# Learning an Interface on the Tail Assembly Chaperone

The target is the tail assembly chaperone, and the binder is a 70-residue miniprotein.

Target sequence: MDLGLLTTRGINKLTKNKKNLTEEERKAQKEKQYLNKVVTRGEVATLVNGAMQSLVEGQNTLWEQQRLLYIQIQCVIELLKEKDIITDEQLEEMAKKVIKDTAGVAEELLSSVEEATKNKSE

Starting binder: MSIDDKPIVTVRELDRAMEPIGTFGLKLLIINLYYFPPSPEALELMRKAYREMMESPEMQEVLEALRKNQ

This is the structural model for those sequences.
């Protein structure tokens, strides 16, 4: 099997067969911009906006998953209460314990993220 | 040179601005994992994290460059 199609030479061979001079010009422009070490206003806006949009979409997806999970848990809780397996007092006490046990973890992780990024400006 | 093609920052400066965005993403993940279901506290933590990202020196430098080249 010839692996040349997966290399830079193989990719260039495919574009030459299609006479796609625009793709070759884009490659050369990318290399020139890399060598110059400067970015344009359009490139900054595209990269920063793209990253922020990806985070917003990820956040919305997580919220949708959390909403579904919350509903499923509430249904299970109501079924357990209907069968007298648990009471509201038992659930409240367990929730307080779990919240207490996990609150320190979240704060510790948030602090670790801040510490890890703190001295990167050098 | 047109205003759209004007160089405004180096690749190094842009990479530094991307770091606060990554930090914000990590904080969002932690908040979503540990403050379920969404609560006023969780929403305030997300808002604080967003503000810290937007006010970081690295991000502000890039945003200022974008404003000056309008």
């Amino acid at each position: 099997m010839d692996l040349g199609l997966l290399t830079t030479r193989g990719i260039n061979k495919l574009t030459k067969n299609k006479k796609n001079l625009t793709e070759e010009e884009r490659k050369a422009q990318k290399e020139k911009q890399y060598l110059n070490k400067v970015v344009t206003r359009g490139e900054v806006a595209t990269l920063v906006n793209g990253a922020m949009q990806s985070l917003v979409e990820g956040q919305n997806t997580l919220w949708e998953q959390q909403r579904l999970l919350y509903i499923q848990i509430q249904c299970v809780i109501e079924l357990l209460k209907e069968k007298d397996i648990i009471t509201d007092e038992q659930l409240e006490e367990m929730a307080k314990k779990v919240i207490k046990d996990t609150a320190g973890v979240a704060e510790e992780l948030l602090s670790s993220v801040e510490e890890a990024t703190k001295n990167k400006s050098e | 040179m047109s205003i759209d093609d004007k160089p405004i920052v180096t690749v190094r400066e842009l990479d530094r601005a991307m770091e606060p965005i990554g930090t914000f993403g990590l904080k969002l993940l932690i908040i979503n994992l540990y403050y379920f279901p969404p609560s006023p506290e969780a929403l305030e933590l997300m808002r604080k994290a967003y503000r810290e990202m937007m006010e970081s020196p690295e991000m502000q430098e890039v945003l200022e460059a974008l404003r000056k080249n309008q």

Every structure here is modelled, and every shift in binding is a prediction, not a measurement.

## 1. G25Y

G25 lies on the binder's helix 1, just within reach of the target's L55. What happens if this residue, which has no side chain, becomes a bulky tyrosine?

The mutant is far inferior by the score, and the running best remains the starting design. The model no longer places the binder with any confidence, so there are no new contacts to read. A likely reason is size: a large ring may not fit where glycine sat close to the target.

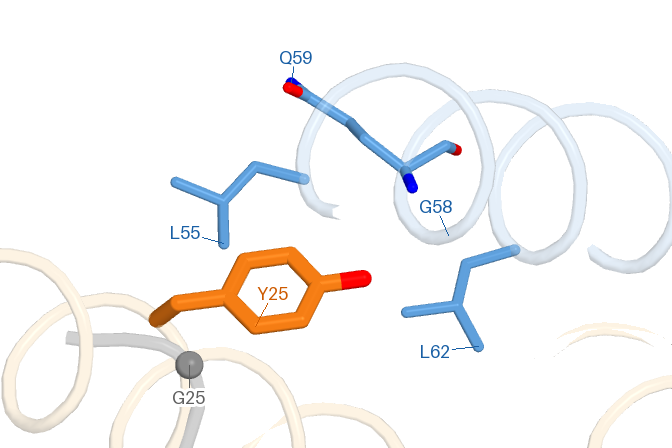
G25Y beside target residues L55, G58, Q59 and L62, with the old side chain gray, the new one orange and the target blue. The close-ups each come from a single predicted structure, whose polar contacts are dashed; the text counts only contacts that most of the models share.

## 2. E19R + Q70A

E19, on helix 1, sits at the edge of contact with the target's K120. Q70, at the binder's far end, only grazes the target's R41. Does it help to reverse the charge at 19 and trim the side chain at 70?

Computed binding goes up, and both mutations are carried forward in a new running best. Yet R19 and A70 touch the target as lightly as their predecessors did. Elsewhere, T23 gains an H-bond to the target's T117, while F36 shifts from Y70 to W63. The contacts don't explain the gain, particularly as R19 puts a positive charge near a lysine, and the two mutations were not separated.

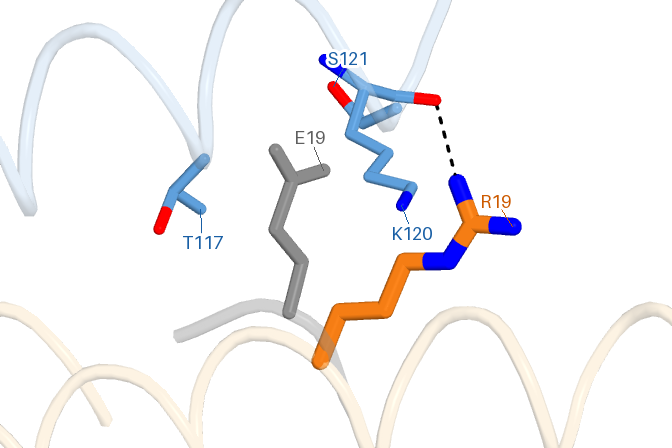
E19R with target residues T117, K120 and S121.

## 3. L28A + Y34I

Both residues are on helix 1. L28 lies near the target's Q59, while Y34 packs against V105, A106 and L109. Can the interface manage with a smaller residue at 28 and a ring-free one at 34?

This mutant falls far behind in the prediction, so the running best is unchanged. No reliable placement emerges, and the new side chains' contacts cannot be judged. Both mutations remove hydrophobic bulk, and Y34I also removes an aromatic ring, which may be what costs the fit. Which one matters more is unresolved.

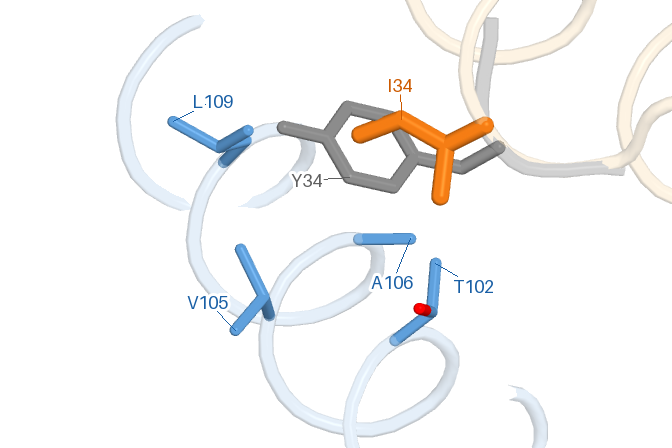
Y34I with target residues T102, V105, A106 and L109.

## 4. P20R

P20 is on helix 1 and makes no lasting contact with the target, although the target's acidic E114 is in the neighborhood. What might a long, positively charged side chain do here?

It is expected to be a much stronger binder, and P20R joins the running best. R20 forms a salt bridge with E114 and packs on T117. I21 also gains contacts with V48 and A51, and I31 with L110. The plausible reason is charge: arginine gives E114 an opposite partner where proline offered none.

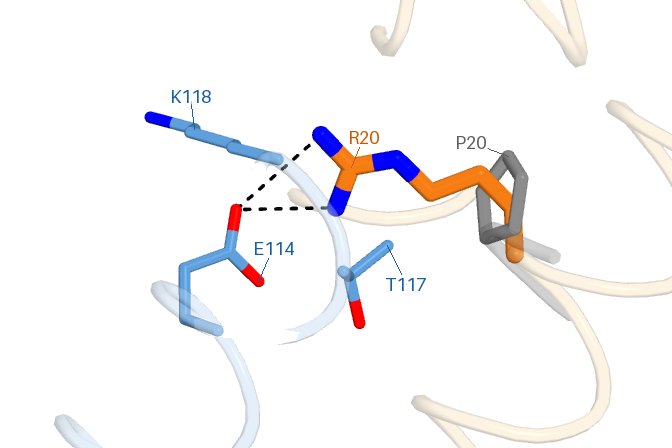
P20R with target residues E114, T117 and K118.

## 5. R12L + Y35F

R12, at the start of helix 1, pairs with the target's L35 through the backbone, packs on that residue and H-bonds to N36. Y35, in the loop after the helix, packs on A106 and H-bonds to E107. Are the polar parts of these side chains needed?

By the score the mutant is far inferior, and the running best stays put. The predicted pose is too uncertain to show what L12 or F35 touches. Both replacements lack the polar group that could hold the old side-chain H-bonds, a reasonable explanation that leaves the blame shared.

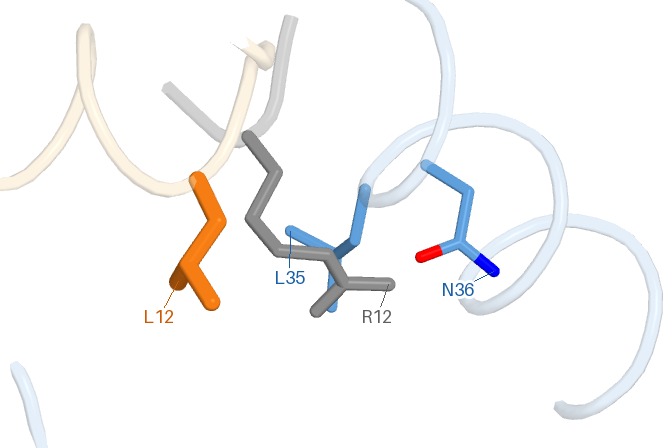
R12L with target residues L35 and N36.

## 6. D4V + L14I

D4, in the binder's first loop, forms a salt bridge with the target's R41, packs on G42 and makes backbone H-bonds to T40 and G42. L14, on helix 1, packs on V39. How does the interface respond to an uncharged residue at 4 and a reshaped hydrophobic one at 14?

The pair is predicted to be very harmful, and neither mutation is kept. The binder loses its dependable pose, so no replacement contacts can be described. Valine cannot form a salt bridge with R41, which probably contributes, but L14I was changed at the same time and may share the cost.

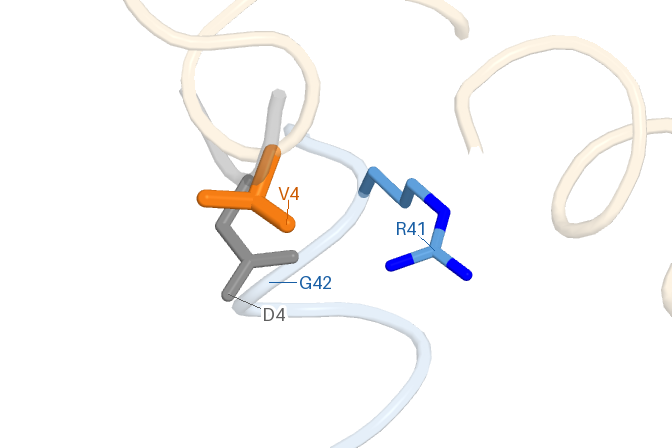
D4V with target residues R41 and G42, the mutant laid onto the earlier design's pose.

## 7. I8Y + T10W

These neighbors belong to the binder's short strand. I8 pairs with V39 through the backbone and packs on the target's R41 and V44; T10 packs on N36. Is there room for two large aromatic residues?

Computed binding goes down sharply, leaving the running best as it was. Once more the model gives no placement worth interpreting. Crowding is the simplest inference, since both side chains grow considerably, but the result cannot say whether one alone would be tolerated.

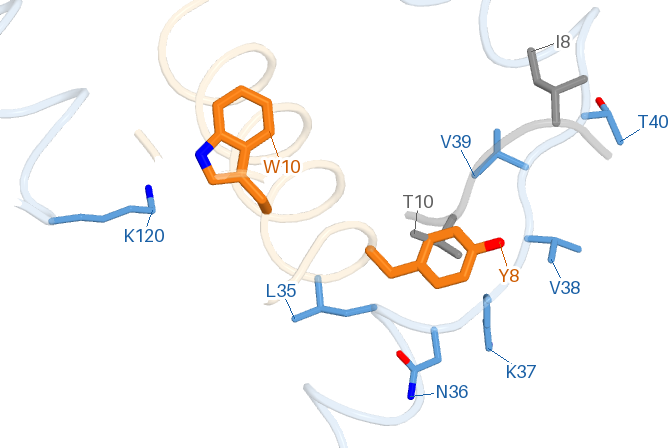
I8Y and T10W with target residues L35, N36, K37, V38, V39, T40 and K120, the mutant laid onto the earlier design's pose.

## 8. D15R

D15, on helix 1, has no steady contact with the target. Could arginine put this idle position to work?

It does find partners, but the mutant comes out behind in the prediction and is set aside. R15 forms a salt bridge with the target's E31 and packs on L35, and L14 gains V44. Meanwhile R12 loses its H-bond to N36, and Y50 no longer packs on M52. The new attraction may simply not repay those losses.

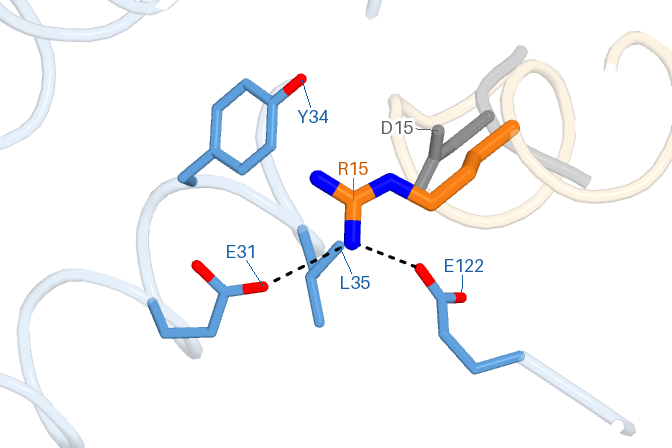
D15R with target residues E31, Y34, L35 and E122.

## 9. T10R

T10 returns, this time alone. On the strand, it packs against the target's N36. Will a long, charged side chain be accepted here?

The mutation is predicted to be harmless, with binding about level, so the running best is retained. R10 still packs on N36. Arginine's flexibility may let it keep this contact without disturbing the strand, though it gains no new partner.

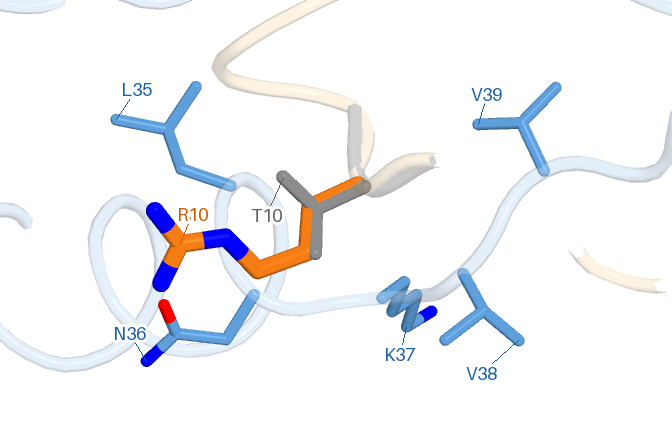
T10R with target residues L35, N36, K37, V38 and V39.

## 10. P38K + R67E

P38, in the loop between helices 1 and 2, packs on the target's W63. R67, on helix 3, has no steady target contact. What follows from placing a lysine against the tryptophan and reversing the charge at 67?

The mutant is superior by the score, and both mutations enter the running best. K38 still packs on W63, while E67 remains free of the target. P37 now packs on Q66, L43 on W63, and the backbone of L66 H-bonds to R41; in exchange, N32 loses its H-bond to W63 and F36 its packing on Q66. Lysine's long chain plausibly suits the broad face of tryptophan, but the gain belongs to the pair.

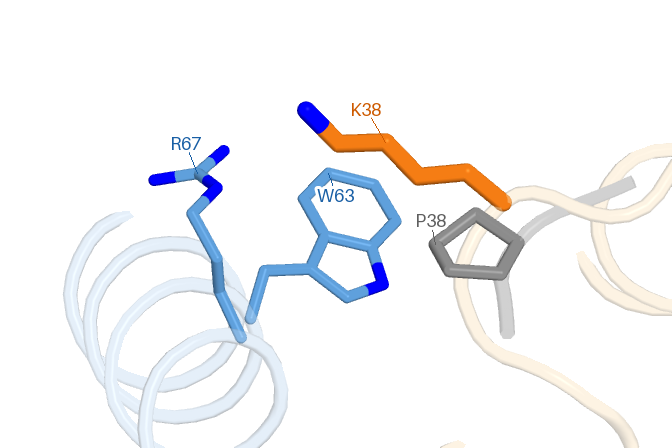
P38K with target residues W63 and R67.

## 11. D4E

D4 still holds the target's R41 by a salt bridge, packs on G42 and makes backbone H-bonds to T40 and G42. If the charge stays but the side chain lengthens, does the loop notice?

Hardly: the change is expected to be neutral, and the running best keeps D4. E4 preserves all those interactions and adds a side-chain H-bond to the backbone of G42. The retained negative charge probably explains the tolerance.

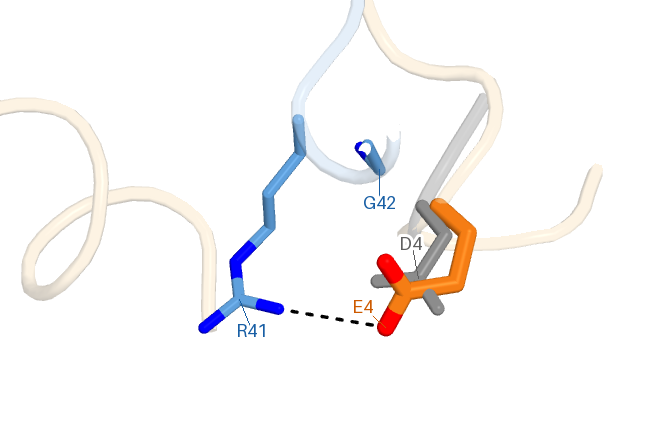
D4E with target residues R41 and G42.

## 12. I3D + T23L

I3, in the first loop, only brushes the target's R41. T23, on helix 1, packs on V113 and T117 and H-bonds to T117. Would an acid near R41 and a greasier residue at 23 improve matters?

The mutant is expected to be a weaker binder, and the running best stands. D3 gains no firm hold on R41. L23 keeps its packing but loses the H-bond, and K27 stops packing on E114. Leucine has no polar group to bond with T117, a likely part of the cost, though I3D could also contribute.

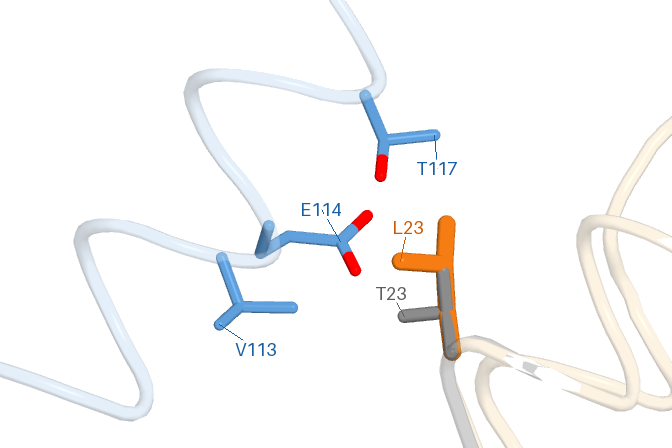
T23L with target residues V113, E114 and T117.

## 13. L43S + L45M

Both residues are on helix 2. L43 packs on the target's W63, and L45 sits at the margin near L110. How much do these hydrophobic side chains matter?

Little, it seems: the pair is predicted to be harmless, but it brings no advance to carry forward. S43 has no steady target contact, M45 remains marginal, and M46 also stops packing on W63. Other contacts may compensate, though the model does not show which.

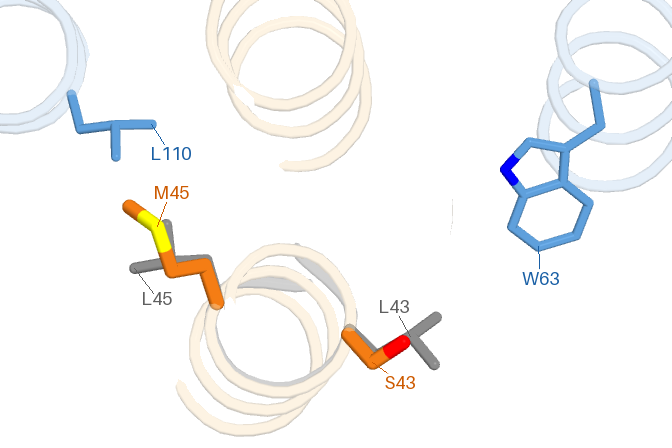
L45M and L43S with target residues W63 and L110.

## 14. P7I + I30R

P7, in the first loop, packs on the target's V38. I30, on helix 1, packs on A106, L109 and L110. Can arginine at 30 make up for lost greasy surface by reaching a charge?

Not in this combination: computed binding goes down, and the running best is kept. I7 still packs on V38. R30 forms a salt bridge with E107 but keeps only L110 of its former packing, and R20 loses both E114 and T117. Swapping hydrophobic contact for charge looks like a poor trade here, although P7I was not tested separately.

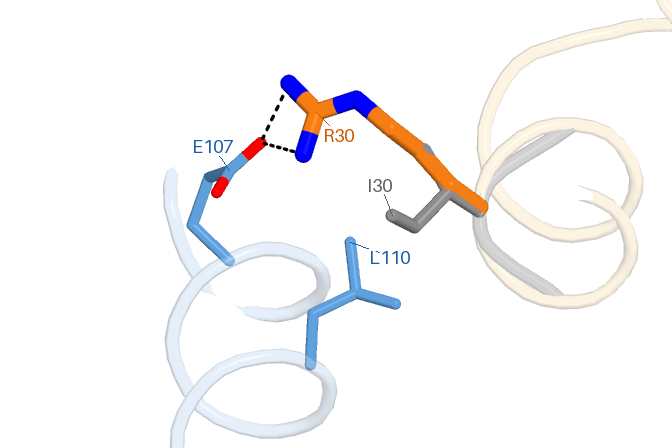
I30R with target residues E107 and L110, the old binder laid onto the new pose.

## 15. I31N

I31, next along helix 1, packs on the target's L110. What if its side chain becomes polar?

The single mutation is predicted to be very harmful, and I31 stays. N31 has no steady contact with the target; I21 also loses A51, and K27 loses its packing on E114. Asparagine is a poor match for greasy L110, which fits the result.

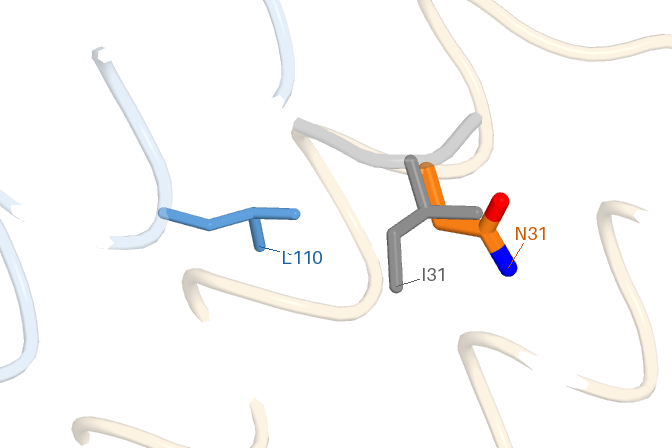
I31N with target residue L110.

## 16. K27L

K27, on helix 1, packs on L110, V113 and E114, and its charge forms a salt bridge with E114. Could leucine do better among these partly hydrophobic neighbors?

The mutant is inferior by the score, so K27 remains. L27 still packs on L110 and V113, but its link to E114 is gone, and R20 loses its own salt bridge there. Lysine seems to serve both sides of this site, greasy and acidic; leucine serves only one.

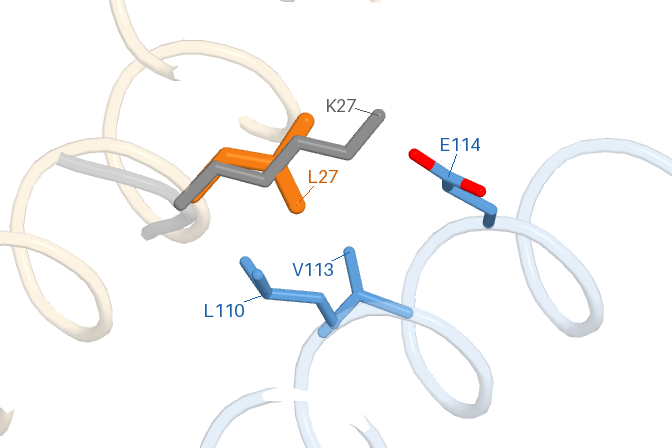
K27L with target residues L110, V113 and E114.

## 17. M18E + R19K

M18, on helix 1, packs on the target's L47 and V48. Its neighbor R19 lies at the edge of contact with K120. What do an acid at 18 and a different positive residue at 19 do?

The mutant falls far behind in the prediction and is not adopted. No trustworthy pose remains from which to read contacts. Putting a charge against L47 and V48 is the likelier problem, since R19K preserves charge, but the two mutations were never separated.

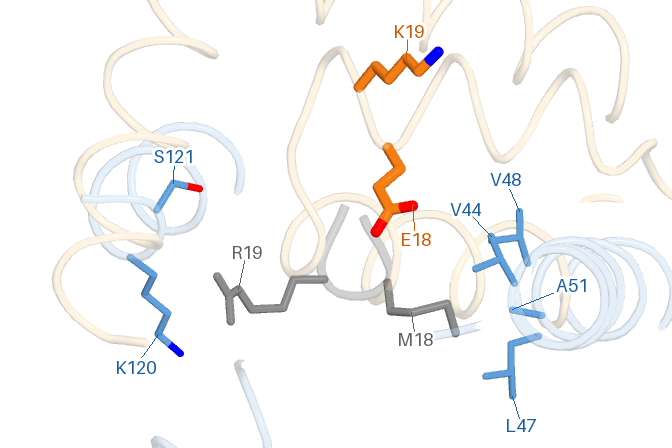
M18E and R19K with target residues V44, L47, V48, A51, K120 and S121, the mutant laid onto the earlier design's pose.

## 18. V9M + Y35R

V9, on the strand, pairs with the target's V39 through the backbone. Y35, in the loop after helix 1, packs on A106 and H-bonds to E107. Are a longer hydrophobic residue and a positive charge acceptable in these places?

Yes, as far as the model can tell: binding is predicted to hold level, and the running best is not replaced. M9 keeps the backbone pairing and adds packing on V44. R35 gives up A106 but forms a salt bridge with E107, while V11 loses V39. Opposite charges offer a sensible reason why 35 tolerates the change.

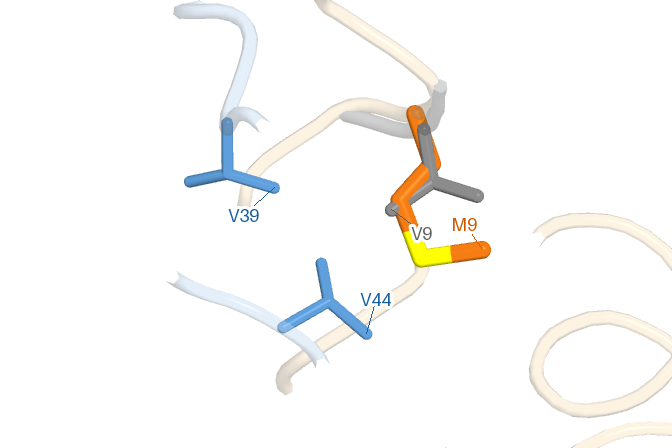
V9M with target residues V39 and V44.

## The final design

The overall best is the starting binder with E19R, Q70A, P20R, P38K and R67E, and it is expected to bind far more strongly than the start.

Final binder: MSIDDKPIVTVRELDRAMRRIGTFGLKLLIINLYYFPKSPEALELMRKAYREMMESPEMQEVLEALEKNA

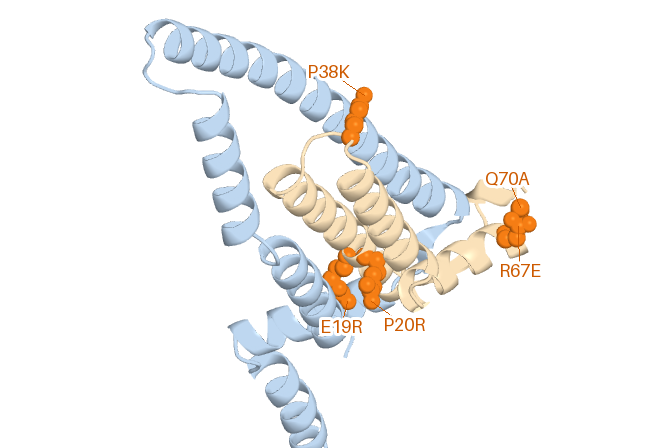
The whole final complex, target pale blue and binder pale orange, with the side chains that differ from the start as orange spheres.

## What this target wants from a binder

The predictions favor a helix 1 that is greasy where the target is greasy and positive where it is acidic. I31 against L110 is the clearest hydrophobic need. M18, I30 and Y34 appear to follow the same rule, though each was tested alongside another mutation. Around E114, the model favors R20 and K27 together; leucine at 27 keeps the packing but loses the charge pairing. At 25, glycine is preferred to bulky tyrosine.

In the first loop, an acid at 4 suits R41: aspartate and glutamate perform alike, while valine fails in company with L14I. The strand accepts arginine at 10, but large aromatics at 8 and 10 together are disfavored. T23 and R12 seem worth keeping for their polar contacts, with the same doubt about paired mutations. Position 35 appears content with either tyrosine or arginine, both of which can engage E107.

Lysine at 38 is compatible with W63, though its share of the gain is unknown, and helix 2 tolerates change at 43 and 45. Above all, the predictions warn against polar residues on greasy patches, and against counting a new salt bridge as a gain: D15R forms one and still ranks lower.